User: The target is bifunctional hydroxymethylpyrimidine kinase/phosphomethylpyrimidine kinase from an unclassified Burkholderia.

Target sequence: MPSNAPPIVLTFGLSDPTGGSGLQADLMTLASMGCHGVSVLTGYTVRDSAACDEVTGLDPDVVAAQARMLLEDMPVAAFKIGAATRAEVVSAIAEVVADYDGVPLVLAPDFTLDDEHVLDRKST

Starting nanobody, numbered sequentially along the chain: DVQLVESGGGLVQAGGSLGLSCAASGTISSKAIAGWYRQAPGKQREMVATSFTETKLAYADSAKGRFTISRDNAKNTVYLQMNSLKPEDTAVYYCNYLQRGSSGKAVDYWGQGTQVTVSS

All structures and outcomes here are computed predictions rather than measurements.

The first round puts asparagine in place of the binder's Ile33, a CDR1 residue lying against target Val90 and Ala94. What happens?

Reply: The mutation is predicted to be neutral, so the starting sequence remains the working design. The binder shifts, and Asn33 keeps Val90 but loses Ala94. Binder Leu98 now also reaches Val90, which may compensate.

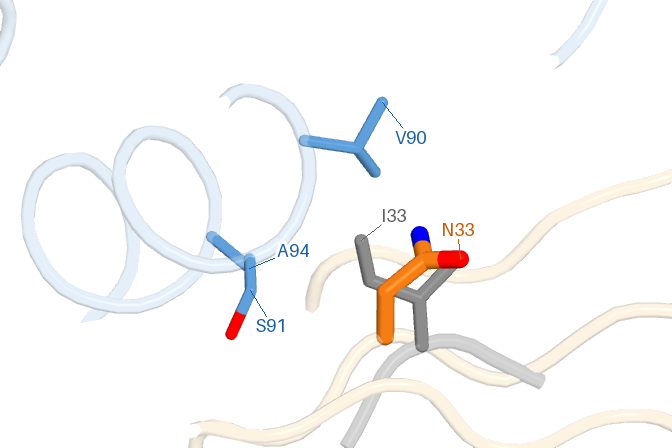
Asparagine (orange) in place of Ile33 (gray), with target Val90, Ser91 and Ala94 in blue. Only one of the repeated predictions is pictured each time, with dashes for its possible hydrogen bonds; the text counts only contacts that most of the models share.

User: What about methionine in place of Ala34, glutamine in place of Lys56 and isoleucine in place of Asp108? Only Lys56, in CDR2, has steady contacts: it touches target Phe79, Val97 and Leu105 and hydrogen-bonds to the backbone of Tyr100, Asp101 and Val103.

Reply: This is a large predicted gain and becomes the working design. Gln56 bonds to the target backbone at Val97, Tyr100 and Val103, while Ile108 in CDR3 meets target Ala87 and Leu113. Met34 makes no lasting contact. An amide can both donate and accept backbone hydrogen bonds, and isoleucine plausibly suits a nonpolar patch better than aspartate, but no single mutation can take the credit.

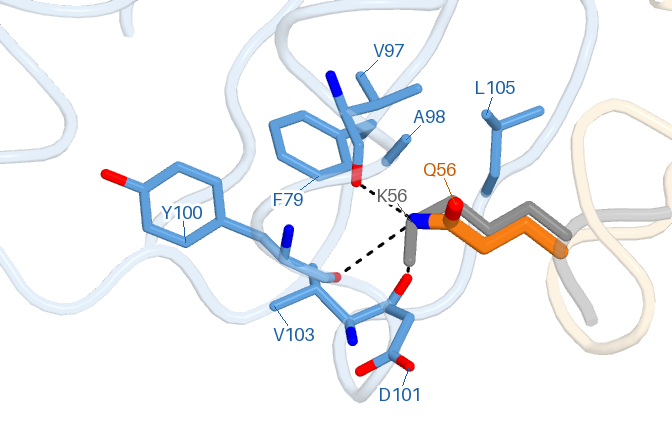
Glutamine in place of Lys56, with target residues including Val97, Tyr100 and Val103.

User: Next come leucine in place of Ile33, isoleucine in place of Leu57 and histidine in place of Ala106. On the target, Ile33 touches Val90 and Ala94, Leu57 grazes Leu105, and Ala106 sits against Ala87 and Glu88, with a backbone hydrogen bond to the latter.

Reply: The variant ranks far lower and is dropped. Leu33 loses Val90, His106 trades Ala87 for target Ser91, and binder Arg100 loses a salt bridge to Glu88. The bulkier histidine may displace CDR3, though the other mutations could contribute.

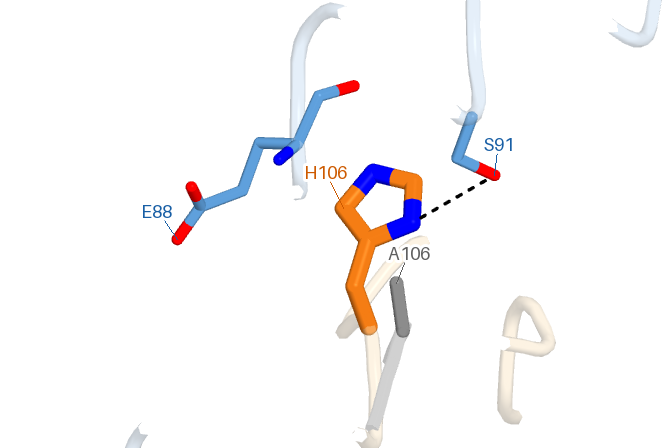
Histidine in place of Ala106 near target Glu88 and Ser91, with the old binder overlaid on the new pose.

User: And leucine in place of Ala106 alone, beside target Ala87 and Glu88?

Reply: It is predicted to be strongly deleterious. No reliable binding arrangement emerges, so there are no new contacts to read. Space against this target helix is probably tight, which would also fit the histidine variant.

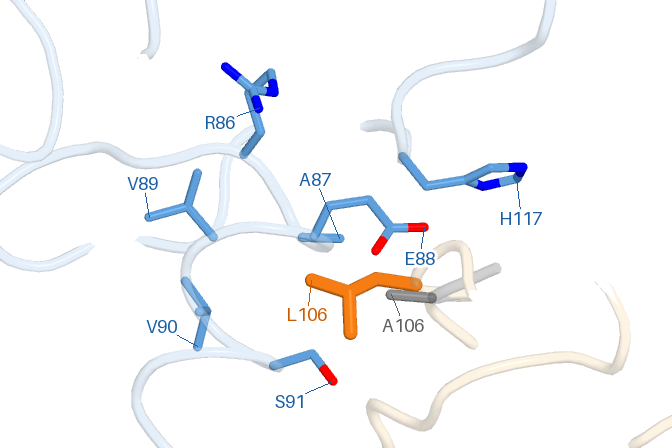
Leucine in place of Ala106, overlaid on the earlier pose near target Ala87 and Glu88.

User: Binder Arg100, in CDR3, forms salt bridges with target Glu88 and Glu95. What does alanine in place of Arg100 do?

Reply: The predicted loss is large, and the binder cannot be placed with confidence. Alanine has neither the reach nor the positive charge to pair with those glutamates, so the loop likely loses an anchor.

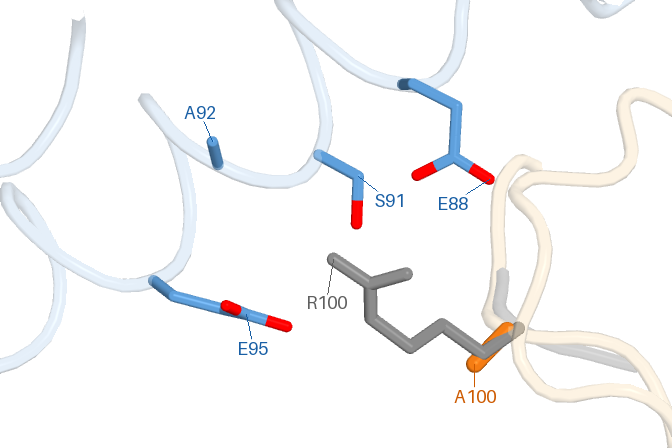
Alanine in place of Arg100, overlaid on the earlier pose near target Glu88 and Glu95.

User: Consider methionine in place of Phe52 with threonine in place of Leu98. Phe52, in CDR2, nestles among target Ile81, Ala94, Leu105 and Leu107. Leu98, in CDR3, covers target Ala87, Val90 and Leu113.

Reply: Together they are predicted to be very harmful, leaving the complex uncertain. Flexible methionine may fill the hydrophobic site less well than a flat ring, and threonine is smaller and more polar than leucine. Either could be responsible.

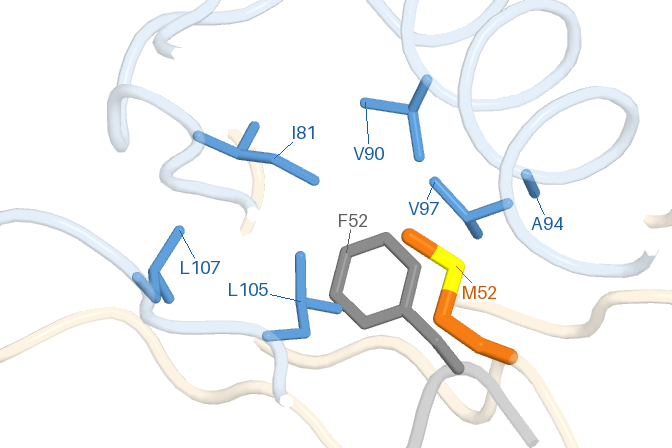
Methionine in place of Phe52, with target residues including Ile81, Ala94, Leu105 and Leu107.

User: How about asparagine in place of Phe52, at that same site, plus tyrosine in place of Gly104, which only brushes target Glu88?

Reply: This pair ranks far below the working design and yields no dependable pose. A polar amide seems poorly matched to hydrophobic neighbours, and replacing glycine might also restrict the shape of CDR3.

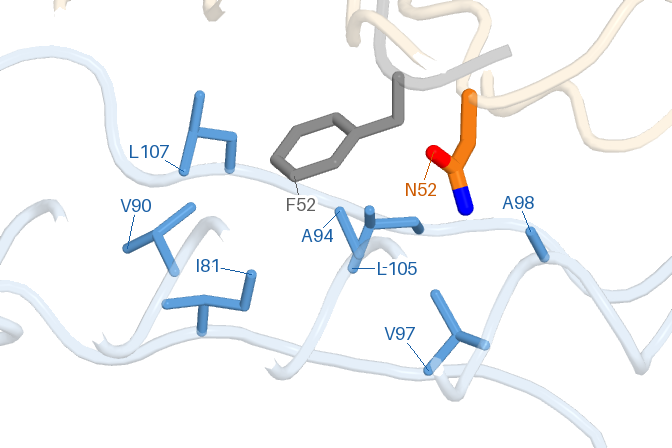
Asparagine in place of Phe52, with target residues including Ile81, Leu105 and Leu107.

User: Another round combines leucine in place of Thr53, phenylalanine in place of Asn96 and valine in place of Lys105. Thr53 rests on target Ala98, while the other two skim target Leu113 and Glu88, respectively.

Reply: A large predicted loss follows. With no trustworthy placement of the binder, contacts cannot explain it or single out a mutation.

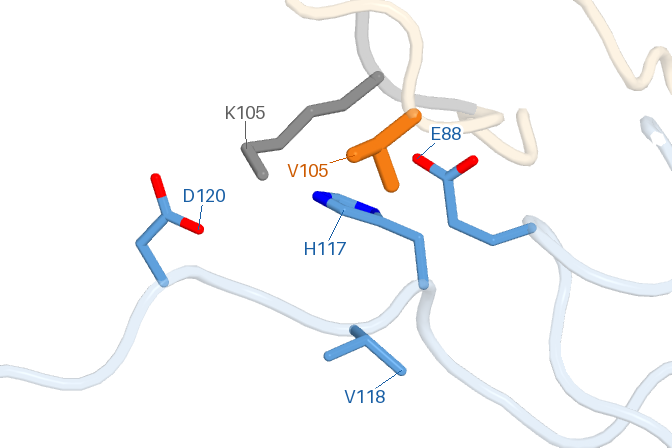
Valine in place of Lys105, overlaid on the earlier pose near target Glu88, His117, Val118 and Asp120.

User: What of serine in place of Phe52, leucine in place of Thr53 and alanine in place of Arg100? The originals meet the target's hydrophobic site, Ala98 and the two glutamates, respectively.

Reply: The combination is predicted to be highly deleterious, and its binding geometry is unresolved. Ala100 is already very damaging alone, so this says little about the other two.

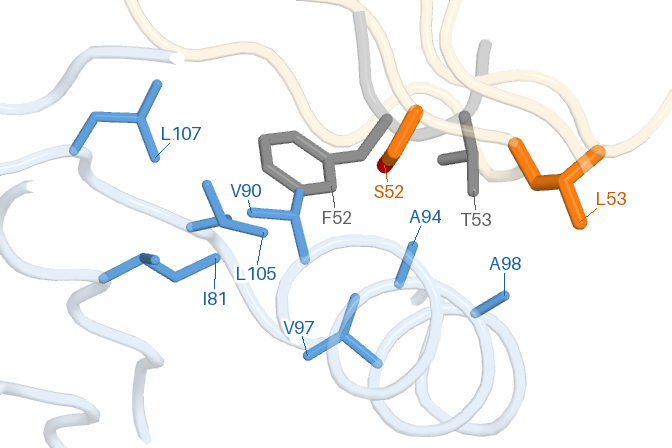
Serine in place of Phe52 and leucine in place of Thr53, overlaid on the earlier pose near target Ala94, Ala98 and Leu105.

User: And glycine in place of Leu98, the binder residue covering target Ala87, Val90 and Leu113?

Reply: That ranks far lower, with no convincing complex. Glycine removes the side chain spanning this nonpolar patch and may also loosen CDR3.

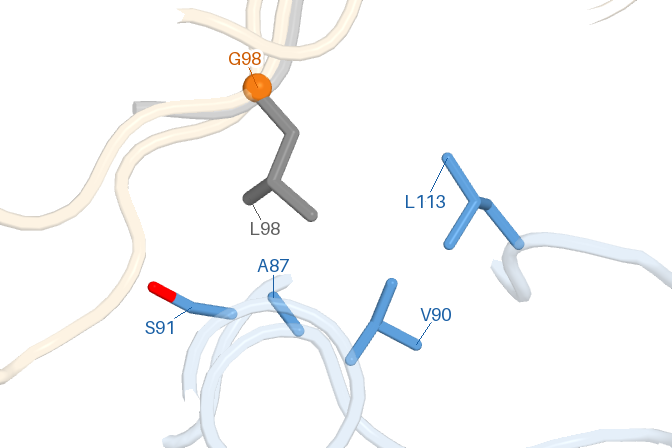
Glycine in place of Leu98, overlaid on the earlier pose near target Ala87, Val90 and Leu113.

User: Now take histidine in place of Phe52, alanine in place of Val107 and valine in place of Ile108. Phe52 occupies the hydrophobic site, Val107 has no stable contact, and Ile108 touches target Ala87 and Leu113.

Reply: These are predicted to be very harmful together. The binder docks differently, with His52 at target Gly82 and Ala83, and Val108 at target Val90. The more polar ring may prefer hydrogen bonding to the Ala83 backbone, although its effect is not isolated.

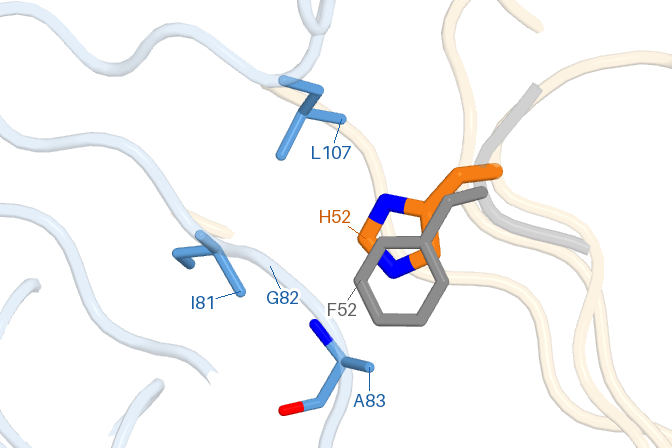
Histidine in place of Phe52 near target Gly82 and Ala83, with the old binder overlaid on the new pose.

User: Binder Gln56 bonds to the target backbone at Val97, Tyr100 and Val103. How does glutamate in place of Gln56 fare?

Reply: It ranks lower. The binder adopts another pose, where Glu56 touches target Leu107 and those bonds are gone. Glutamate has glutamine's shape, but unlike glutamine or lysine it cannot normally donate hydrogen bonds to backbone carbonyls, which probably matters here.

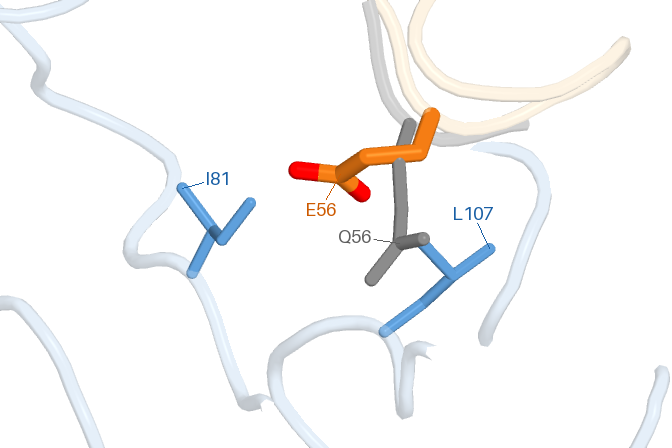
Glutamate in place of Gln56 near target Ile81 and Leu107, with the old binder overlaid on the new pose.

User: What about valine in place of Ile108 by itself, at the contact with target Ala87 and Leu113?

Reply: It is predicted to be harmless but brings no gain, so isoleucine stays. Val108 retains only Leu113, suggesting that its Ala87 contact is dispensable. The loss in the His52 round therefore probably involves the other two mutations.

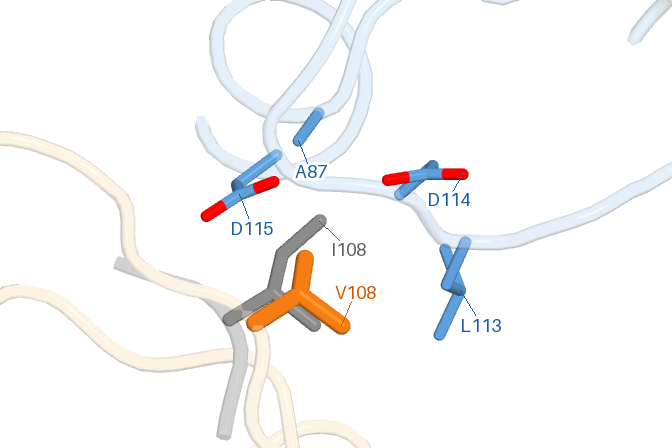
Valine in place of Ile108, with target Ala87, Leu113, Asp114 and Asp115.

User: And proline in place of Arg100, the partner of target Glu88 and Glu95?

Reply: The result is a large predicted loss, without a credible pose. Proline may distort the loop, but alanine fares similarly, so the missing salt bridges are the simpler inference.

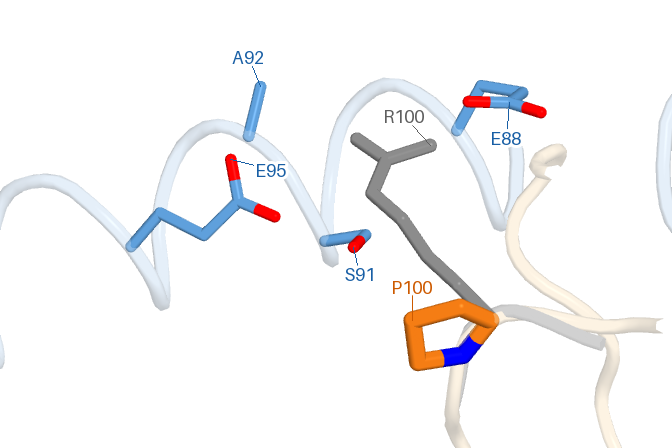
Proline in place of Arg100, overlaid on the earlier pose near target Glu88 and Glu95.

User: Binder Thr50, in CDR2, just reaches target Leu107 and Phe111. What comes of leucine in place of Thr50?

Reply: This is predicted to be beneficial and joins the working design. Leu50 makes fuller contact with both residues, likely because its longer, nonpolar side chain fills space that threonine leaves open.

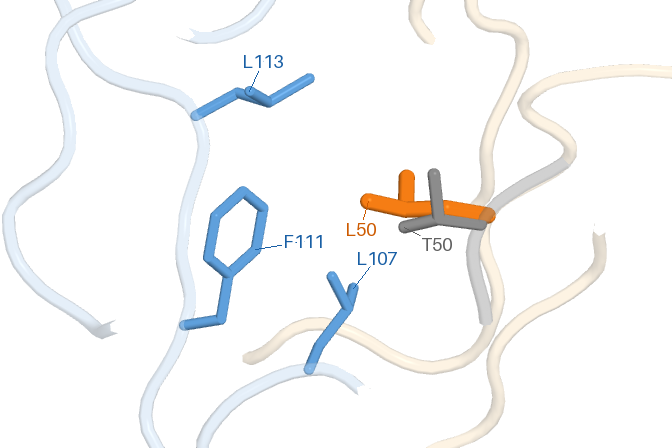
Leucine in place of Thr50, with target Leu107, Phe111 and Leu113.

User: Next is valine in place of Phe52 with serine in place of Gln56. The originals hold the target's hydrophobic site and the backbone around Tyr100, respectively.

Reply: The pair ranks far lower, and the binder shifts. Val52 keeps target Ala94 and Leu105 but loses Ile81 and Leu107, while Ser56 touches Leu105 without the backbone bonds. Both replacements may simply be too short.

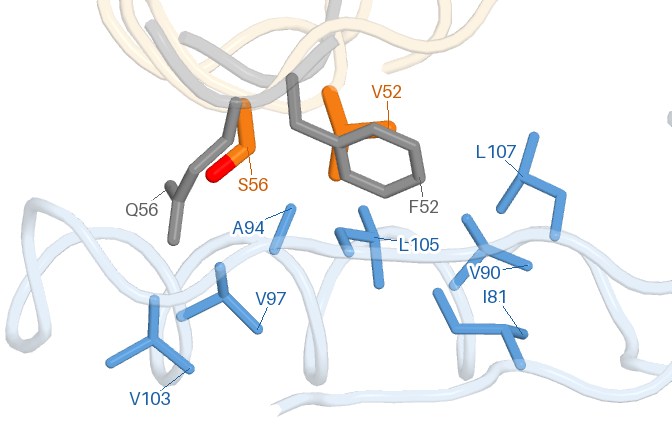
Valine in place of Phe52 and serine in place of Gln56, with target residues including Ala94, Val97 and Leu105.

User: How about methionine in place of Leu57, a CDR2 residue in marginal contact with target Leu105?

Reply: It is predicted to be deleterious, so leucine stays. Met57 remains just as peripheral. Binder Ala106 loses its backbone bond to target Glu88, but the local contacts offer no clear explanation.

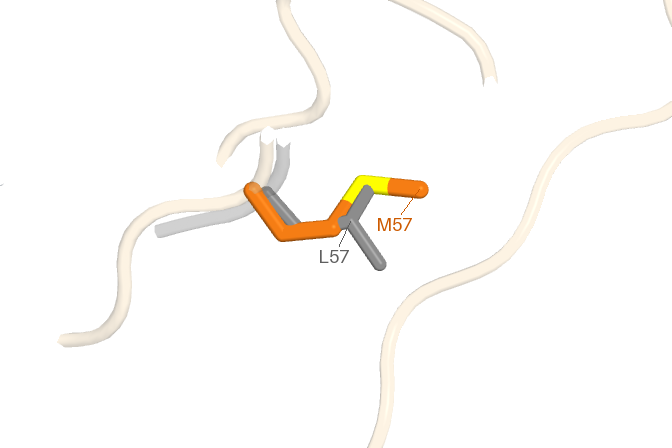
Methionine in place of Leu57, with no target residue close enough to draw.

User: And threonine in place of Lys31 in CDR1, with threonine in place of Val107 in CDR3? Neither original contacts the target steadily in the working design.

Reply: The pair is predicted to be helpful and is carried forward. Thr31 rests against target Glu95, while Thr107 makes no steady contact. Binder Tyr37 gains a hydrogen bond to target Thr112 and binder Arg100 reaches target Ala92, although binder Ala106 loses its backbone bond. A compact threonine may fit better beside the helix, but the two contributions cannot be separated.

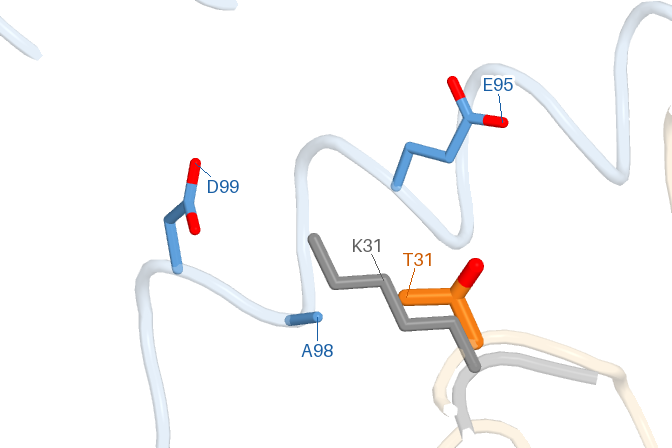
Threonine in place of Lys31, with target Glu95, Ala98 and Asp99.

User: Which design is best overall, and what does this target want?

Reply: The best carries Thr31, Met34, Leu50, Gln56, Thr107 and Ile108. It ranks far higher than the start and has a confidently predicted interface.

Its sequence: DVQLVESGGGLVQAGGSLGLSCAASGTISSTAIMGWYRQAPGKQREMVALSFTETQLAYADSAKGRFTISRDNAKNTVYLQMNSLKPEDTAVYYCNYLQRGSSGKATIYWGQGTQVTVSS

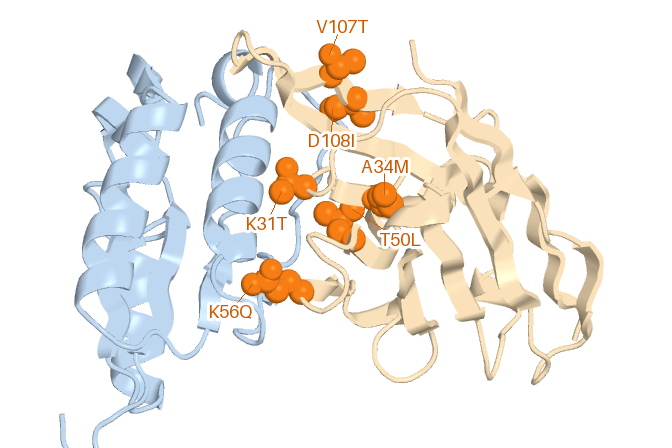
The final complex, with the target pale blue, the binder pale orange and side chains differing from the start as orange spheres.

The predictions favor a hydrophobic centre. Binder Phe52 lies among target Ile81, Val90, Ala94, Leu105 and Leu107, and binder Leu50 extends the coverage to Phe111 and Leu113. Binder Leu98 spans target Ala87, Val90 and Leu113, supported by isoleucine or valine at binder position 108.

Around that centre, they favor a long hydrogen-bond donor such as binder Gln56 for the target backbone, and binder Arg100 for acidic partners, which in the best design are target Asp61 and Glu95. The nanobody framework adds Tyr37 against target Thr112, and Arg45 and Trp110 against target Asp114.

They disfavor bulk at binder position 106, a negative charge at 56, and stripping away the side chain of Leu98 or Arg100. Phe52 also looks worth keeping: every variant replacing it ranks far lower, though each carries other mutations too.